# Fitting a minibinder to a Paramecium SCP2 domain

How can a binder cover an oily patch while accommodating the charges around it? This site on an SCP2 domain-containing protein from Paramecium sets phenylalanine, methionine and isoleucine among arginines, lysines and an aspartate. The binder is a helical protein of 81 residues.

Target sequence: MHSDPIFVFMASKGLSDKLRKKVKGKICFKVIRGSEHKLWLIDIDSKKVIPDTSKDADTIFNIQDDDMVCFSKGQTNLRTLFMRKKLVIEGDFANAIRFTSDLLPKMPLL

Starting binder: SEIRELQGMTLAELIAEARAAKPEDQPPYLALMWLTFGDDEAFLEAMEEEYYKMSPEQRRSLQARMQEFMQRVDAELEAQQ

Computed backbone of the complex, before any changes:
């Protein structure tokens, strides 16, 4: 997935202070490209990013890989993706309201 | 239009209307607040408060109702081009 480096960076470098302050619980990104998908679980309490699981996620964001990359760059937001039916939200919907693009790491030259 | 009149409301007015509305009537106000004031902390607090008061059934319908209203707003703005 083209979005994998975003989550790998968070797993290795840690969660930003903004993310930890604004979001609570477990947020899973289910990133989709064609017939493939990749799960990334952001566990705020344990400060971990865990691949290949949605275990105990409070919210799952079903998002296309290209849209995930655009979101990470601030070129779109979850509100717009939701309005256009490009984001499907499972579980606690309020997390979509709080999860703004500035909570993700700024990746050089994605 | 109804959407145009709603778009002229302040965030405080929208919050008051959402809190006063019956649960089945809340989604348009919440959707407009997200579209217009999505980064405002007052919106974030009000949205979270109202969401957690909702029953499981109300929460399940909220996404569809907000999405439907947002699509109506988007279509109306395109028609005004």
């Amino acid at each position: 997935m083209h979005s994998d480096p975003i989550f790998v960076f968070m797993a290795s470098k840690g969660l930003s202070d903004k993310l930890r302050k604004k979001v609570k619980g477990k947020i899973c990104f289910k990133v989709i490209r064609g017939s493939e998908h990749k799960l990334w679980l952001i566990d705020i309490d344990s400060k971990k990013v865990i691949p290949d699981t949605s275990k105990d996620a409070d919210t799952i964001f079903n998002i296309q890989d290209d849209d995930m990359v655009c979101f990470s760059k601030g070129q779109t937001n979850l509100r717009t993706l939701f309005m256009r039916k490009k984001l499907v939200i499972e579980g606690d919907f309020a997390n979509a309201i709080r999860f703004t693009s500035d909570l993700l790491p700024k990746m050089p030259l994605l | 239009s109804e959407i145009r009149e709603l778009q002229g409301m302040t965030l405080a007015e929208l919050i008051a209307e959402a809190r006063a509305a019956k649960p089945e009537d809340q989604p348009p106000y919440l959707a407009l607040m997200w579209l217009t004031f999505g980064d405002d902390e007052a919106f974030l607090e009000a949205m979270e408060e109202e969401y957690y008061k909702m029953s499981p059934e109300q929460r399940r319908s909220l996404q569809a109702r907000m999405q439907e209203f947002m699509q109506r707003v988007d279509a109306e703005l395109e028609a005004q081009q």

All structures and binding changes here are computed, not measured. Each step mutates the incumbent, the best binder so far, and only improvements carry forward.

## Step 1: leucine 44 to glutamate, glutamate 48 to lysine

Binder Leu44 rests against target Ile97, and binder Glu48 forms a salt bridge with target Arg98. How does the double mutant bind?

Result: It is predicted to bind more weakly than the incumbent. Glu44 still touches Ile97, while Lys48 meets target Ala94 and sits near Arg98. Repulsion between like charges and a carboxylate against an oily surface may both contribute.

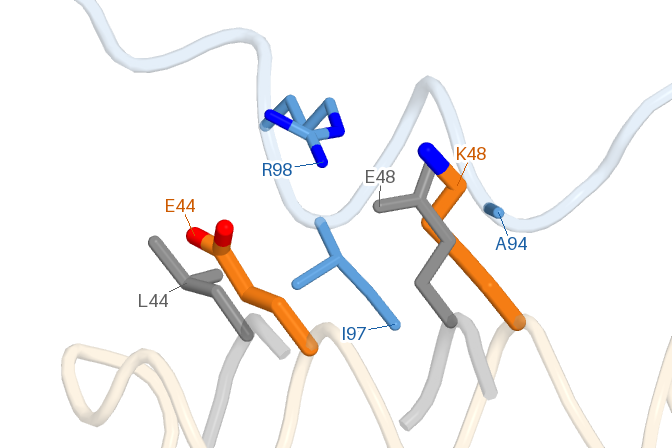
Leucine 44 to glutamate and glutamate 48 to lysine near target Ala94, Ile97 and Arg98, with old side chains gray, new ones orange and target residues blue. Dashes in these pictures mark polar contacts in a single prediction; the discussion ignores those that don't recur across predictions.

## Step 2: leucine 35 to glutamine

Binder Leu35 lies against target Arg79. Does glutamine undermine the interface?

Result: Yes, severely, in the model. Gln35 only grazes Arg79, and two hydrogen bonds disappear, including one from the binder's Trp34 backbone to Arg79. The position may need a nonpolar side chain.

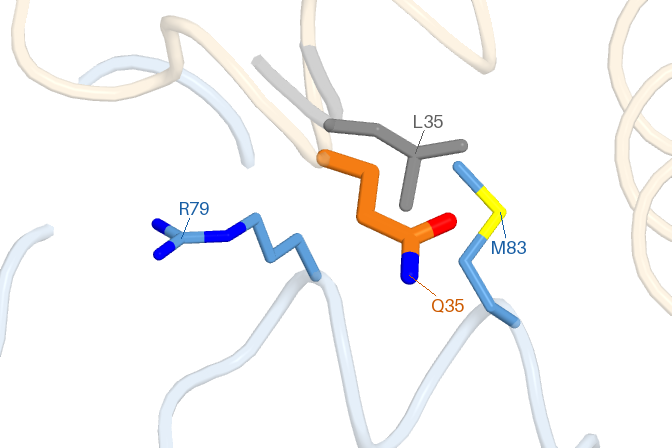
Leucine 35 to glutamine, with target Arg79 and Met83.

## Step 3: glutamate 41 to aspartate, methionine 70 to histidine

Binder Glu41 pairs with target Lys22, while binder Met70 covers target Phe82 and Met83. Is binding tighter, looser or the same with these mutations?

Result: Much looser, by prediction. The variant cannot be placed reliably, so its contacts are unknown. Losing methionine's flexible, oily surface is a plausible cause, but neither mutation is tested alone.

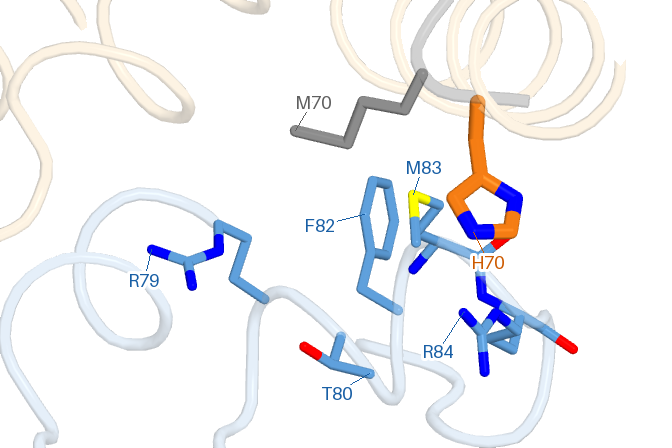
Methionine 70 to histidine, overlaid on the earlier design's pose near target Phe82 and Met83.

## Step 4: aspartate 74 to glutamate

Binder Asp74 touches target Met83 and forms a salt bridge with target Arg84. How does a longer acid affect recognition?

Result: Predicted recognition is essentially unchanged, so Asp74 stays. Glu74 keeps both contacts, suggesting that either length can deliver the charge.

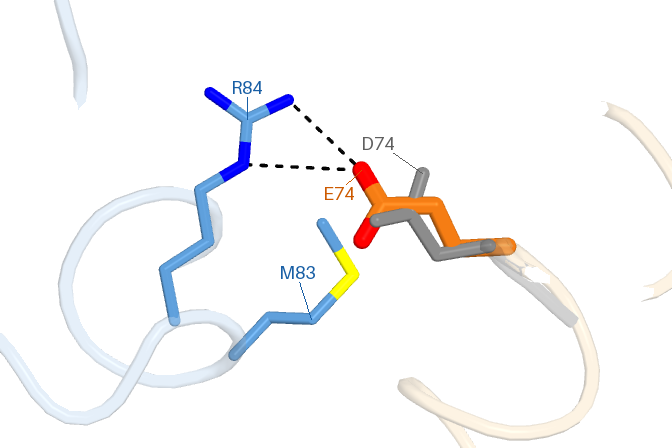
Aspartate 74 to glutamate, with target Met83 and Arg84.

## Step 5: leucine 35 to isoleucine

Binder Leu35 contacts target Arg79. How does a variant carrying its isomer bind?

Result: It is predicted to bind about as well as the incumbent. Ile35 hardly reaches Arg79, and the same two hydrogen bonds vanish as with glutamine. Glutamine's penalty therefore seems to come from its polarity more than from those losses.

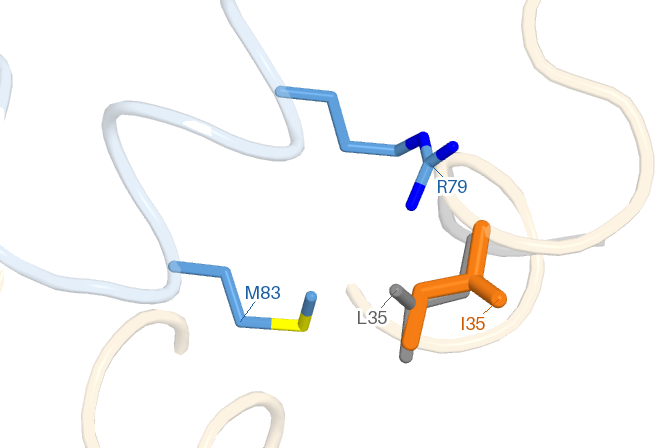
Leucine 35 to isoleucine, with target Arg79 and Met83.

## Step 6: leucine 30 to phenylalanine

Binder Leu30 makes no lasting contact with the target. Does an aromatic ring here undermine the incumbent?

Result: No, predicted binding improves, and Phe30 is carried forward. It makes no lasting contact either, and binder Glu41 loses its salt bridge to target Lys22. The contacts do not explain the gain, though better packing within the binder might.

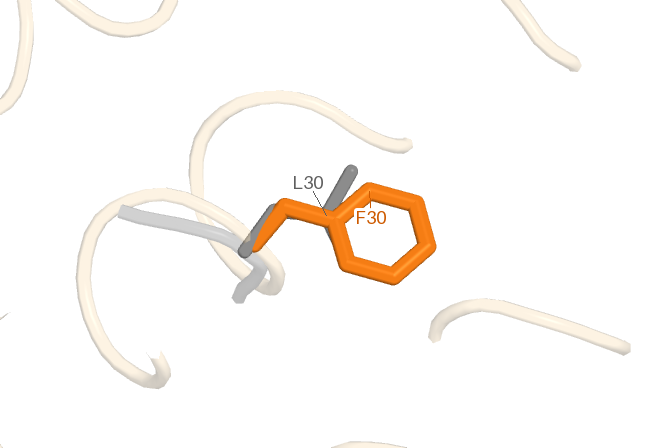
Leucine 30 to phenylalanine, with no target residue close enough to draw.

## Step 7: aspartate 74 to glutamate, glutamate 76 to phenylalanine

Binder Asp74 meets target Met83 and Arg84, whereas binder Glu76 has no regular target partner. Is the double mutant tighter, looser or the same?

Result: About the same, as modelled, and neither mutation is kept. Glu74 preserves the packing and salt bridge, and Phe76 finds no partner, which probably explains the small effect.

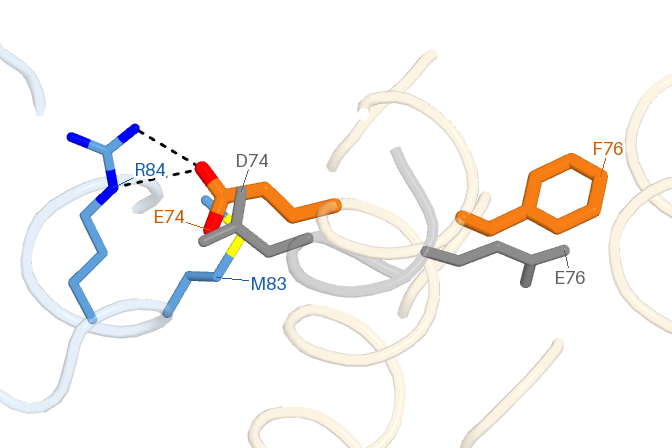
Aspartate 74 to glutamate and glutamate 76 to phenylalanine, with target Met83 and Arg84.

## Step 8: glutamine 67 to arginine

Binder Gln67 touches target Phe82 and Lys85 and hydrogen-bonds to the Phe82 backbone. What does arginine do to recognition?

Result: Predicted recognition suffers greatly. Arg67 keeps those contacts and adds target Met83, but binder Asp74 loses its salt bridge to target Arg84. Extra positive charge probably suits this already basic stretch poorly.

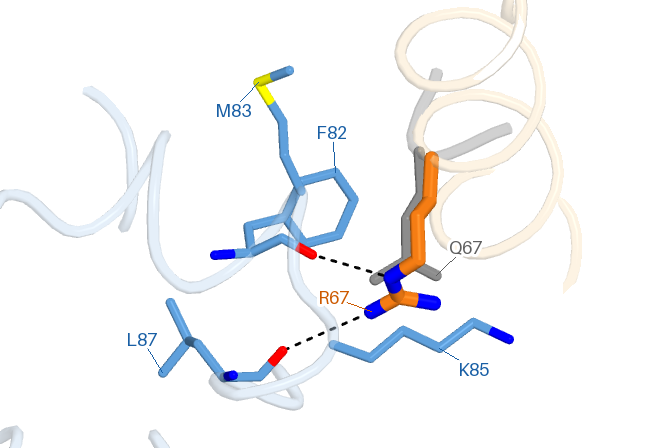
Glutamine 67 to arginine, with target Phe82, Met83 and Lys85.

## Step 9: glutamate 48 to phenylalanine

Binder Glu48 pairs with target Arg98. How does the variant bind with a ring replacing that acid?

Result: It is expected to bind more weakly than the incumbent. Phe48 touches target Ala94 but gives up the salt bridge, and a new one between binder Asp39 and target Lys22 does not compensate. Together with step 1, this suggests Arg98 needs an acidic partner.

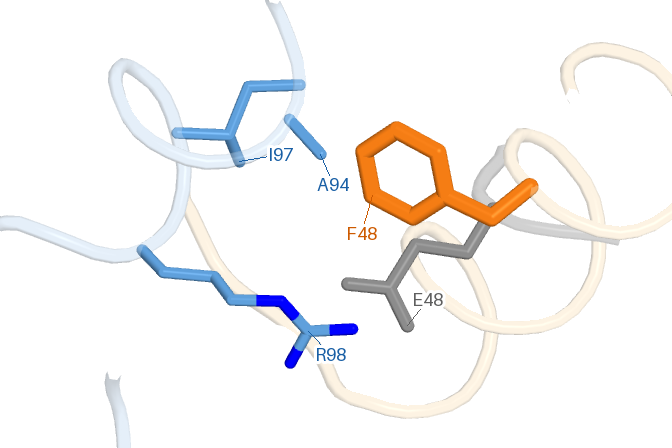
Glutamate 48 to phenylalanine, with target Ala94, Ile97 and Arg98.

## Step 10: glutamine 63 to isoleucine, glutamine 71 to leucine

Binder Gln63 lies against target Phe82 and Phe93 and hydrogen-bonds to the target's Ile89 backbone. In the incumbent, Gln71 touches target Lys85. Do two nonpolar replacements undermine binding?

Result: Yes, the model says they do. Ile63 keeps both rings but loses the hydrogen bond, Leu71 moves to target Met83, and binder Met66 leaves Phe93. Altered packing may be responsible, but the mutations' effects cannot be separated.

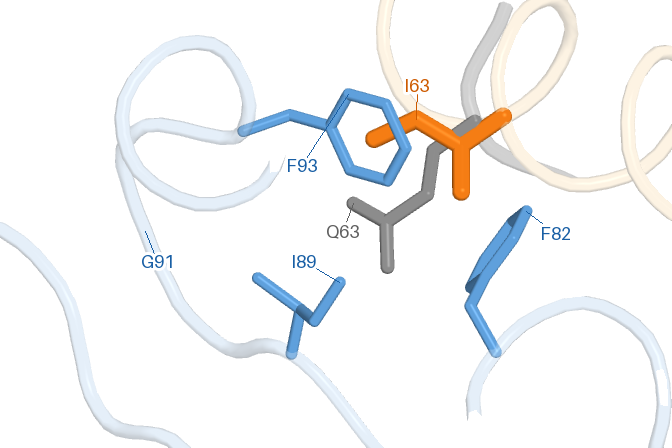
Glutamine 63 to isoleucine, with target Phe82, Ile89 and Phe93.

## Step 11: leucine 35 to aspartate

Binder Leu35 leans on the target's positively charged Arg79. Does an acid make binding tighter, looser or the same?

Result: Far looser, in the prediction. Asp35 only brushes Arg79 and forms no salt bridge, and binder Met70 leaves target Phe82, as in step 2. All three replacements at position 35 fit a preference for hydrophobic side chains.

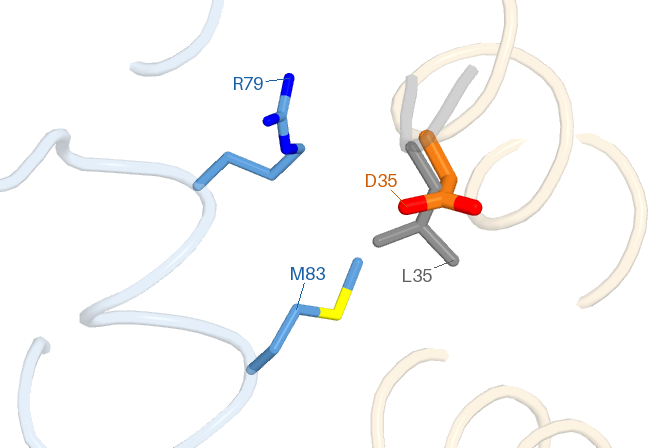
Leucine 35 to aspartate, with target Arg79 and Met83.

## Step 12: tyrosine 51 to phenylalanine

Binder Tyr51 touches target Phe93 and Ala94 and hydrogen-bonds to the Phe93 backbone. How does removing its hydroxyl affect recognition?

Result: Modelled recognition falls sharply. Phe51 touches target Asp92 and Phe93 without the hydrogen bond, and binder Tyr52 loses its hold on Asp92. The hydroxyl probably helps position both tyrosines.

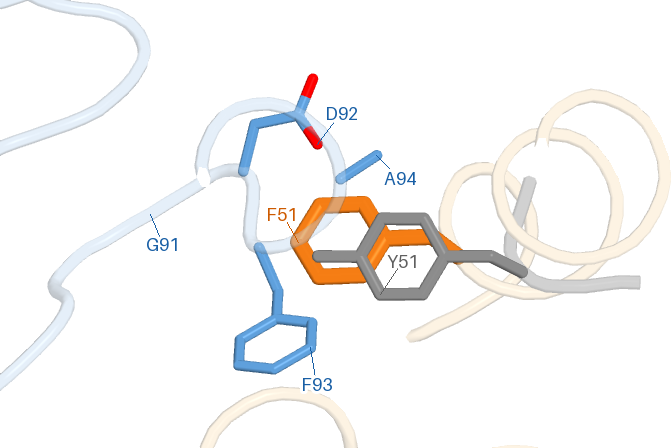
Tyrosine 51 to phenylalanine, with target Asp92, Phe93 and Ala94.

## Step 13: glutamine 63 to arginine, glutamine 67 to arginine

Binder Gln63 and Gln67 hydrogen-bond to the target backbone at Ile89 and Phe82, respectively. How does a variant with two arginines bind?

Result: It is predicted to bind far more weakly than the incumbent. Both bonds survive, and Arg63 adds one to the target's Gly91 backbone, yet binder Asp74 again parts from target Arg84. Arg67 alone carries a large penalty, so the effect of Arg63 is unclear.

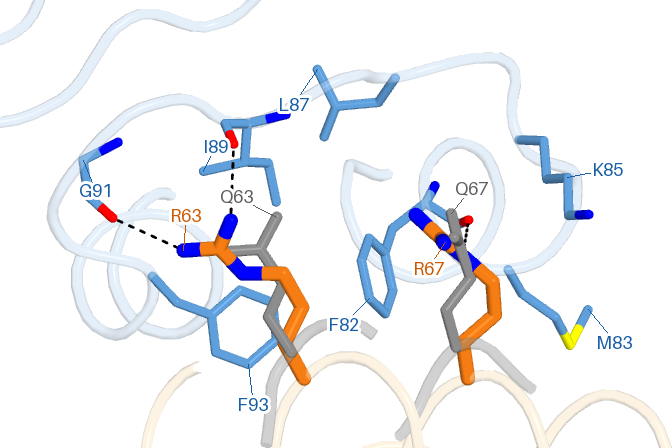
Glutamines 63 and 67 to arginine, with target Phe82, Lys85, Ile89, Gly91 and Phe93.

## Step 14: methionine 47 to phenylalanine, glutamine 63 to valine

Binder Met47 covers target Phe93 and Ile97, while binder Gln63 meets target Phe82, Phe93 and the Ile89 backbone. Does this pair of mutations undermine the incumbent?

Result: No, it strengthens predicted binding, and both are carried forward. Phe47 keeps methionine's partners and adds target Ala94, while Val63 touches both rings without the backbone bond. Fuller hydrophobic packing may outweigh that loss, though neither mutation can be credited alone.

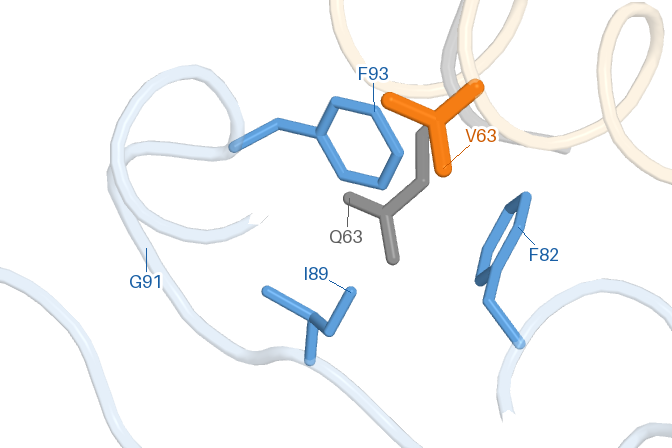
Glutamine 63 to valine, with target Phe82, Ile89 and Phe93.

## Step 15: phenylalanine 47 to glutamine

Binder Phe47 spans target Phe93, Ala94 and Ile97. With glutamine, is binding tighter, looser or the same?

Result: Much looser, as computed. Gln47 reaches only Ile97, suggesting that this patch needs a substantial nonpolar side chain.

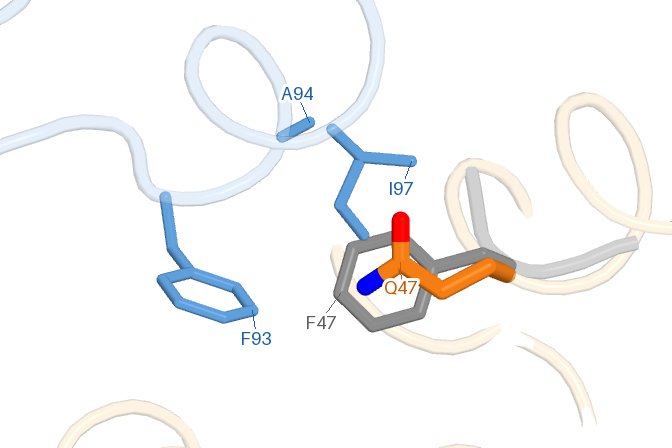
Phenylalanine 47 to glutamine, with target Phe93, Ala94 and Ile97.

## Step 16: glutamate 76 to phenylalanine

Binder Glu76 has no consistent target contact. What does phenylalanine alone do to recognition?

Result: Predicted recognition looks much the same, so Glu76 stays. Phe76 also fails to engage the target, probably because it lies outside the interface.

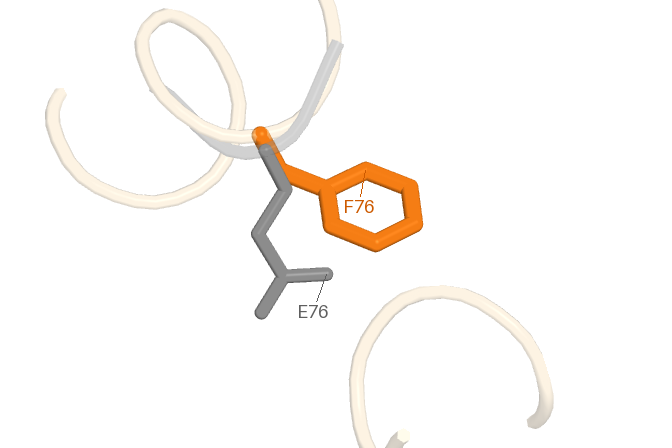
Glutamate 76 to phenylalanine, with no target residue in drawing range.

## Step 17: glutamate 78 to alanine

Binder Glu78 has no stable partner on the target. How does the alanine variant bind?

Result: It is expected to bind much as the incumbent does and is not kept. Ala78 gains no contact, so the charge here appears dispensable.

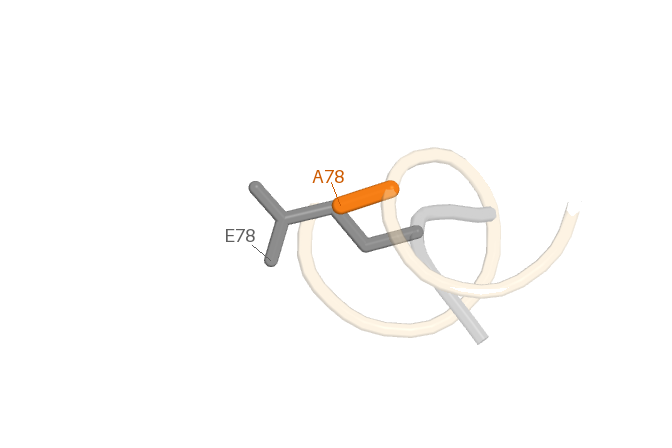
Glutamate 78 to alanine, with no target residue near enough to show.

## What this target wants

The best design comes from step 14 and combines leucine 30 to phenylalanine, methionine 47 to phenylalanine and glutamine 63 to valine. It is predicted to bind far better than the starting binder, with a confidently modelled interface.

Final binder: SEIRELQGMTLAELIAEARAAKPEDQPPYFALMWLTFGDDEAFLEAFEEEYYKMSPEQRRSLVARMQEFMQRVDAELEAQQ

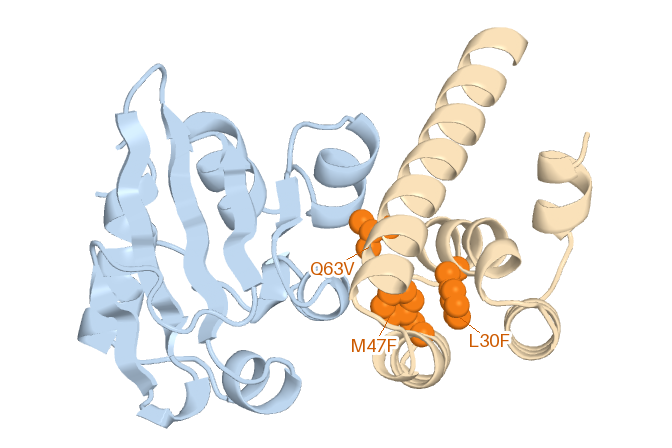
The final complex, with the target pale blue, the binder pale orange and the mutated side chains as orange spheres.

The predictions favor a hydrophobic centre over target Phe82, Met83, Phe93 and Ile97, supplied by binder Trp34, Phe43, Leu44, Phe47, Val63 and Met70. The roles of Trp34 and Phe43 rest on contacts alone, since neither is mutated. They also favor leucine or isoleucine at binder position 35 and, away from the target, phenylalanine at 30.

Around that centre, they favor specific polar partners on the binder: tyrosine at 51 and glutamine at 67 for the target's backbone, glutamate at 48 for target Arg98, and either acid at 74 for target Arg84. They disfavor polar side chains at 35 or 47, arginine at 67, and loss of the acid at 48 or the hydroxyl at 51.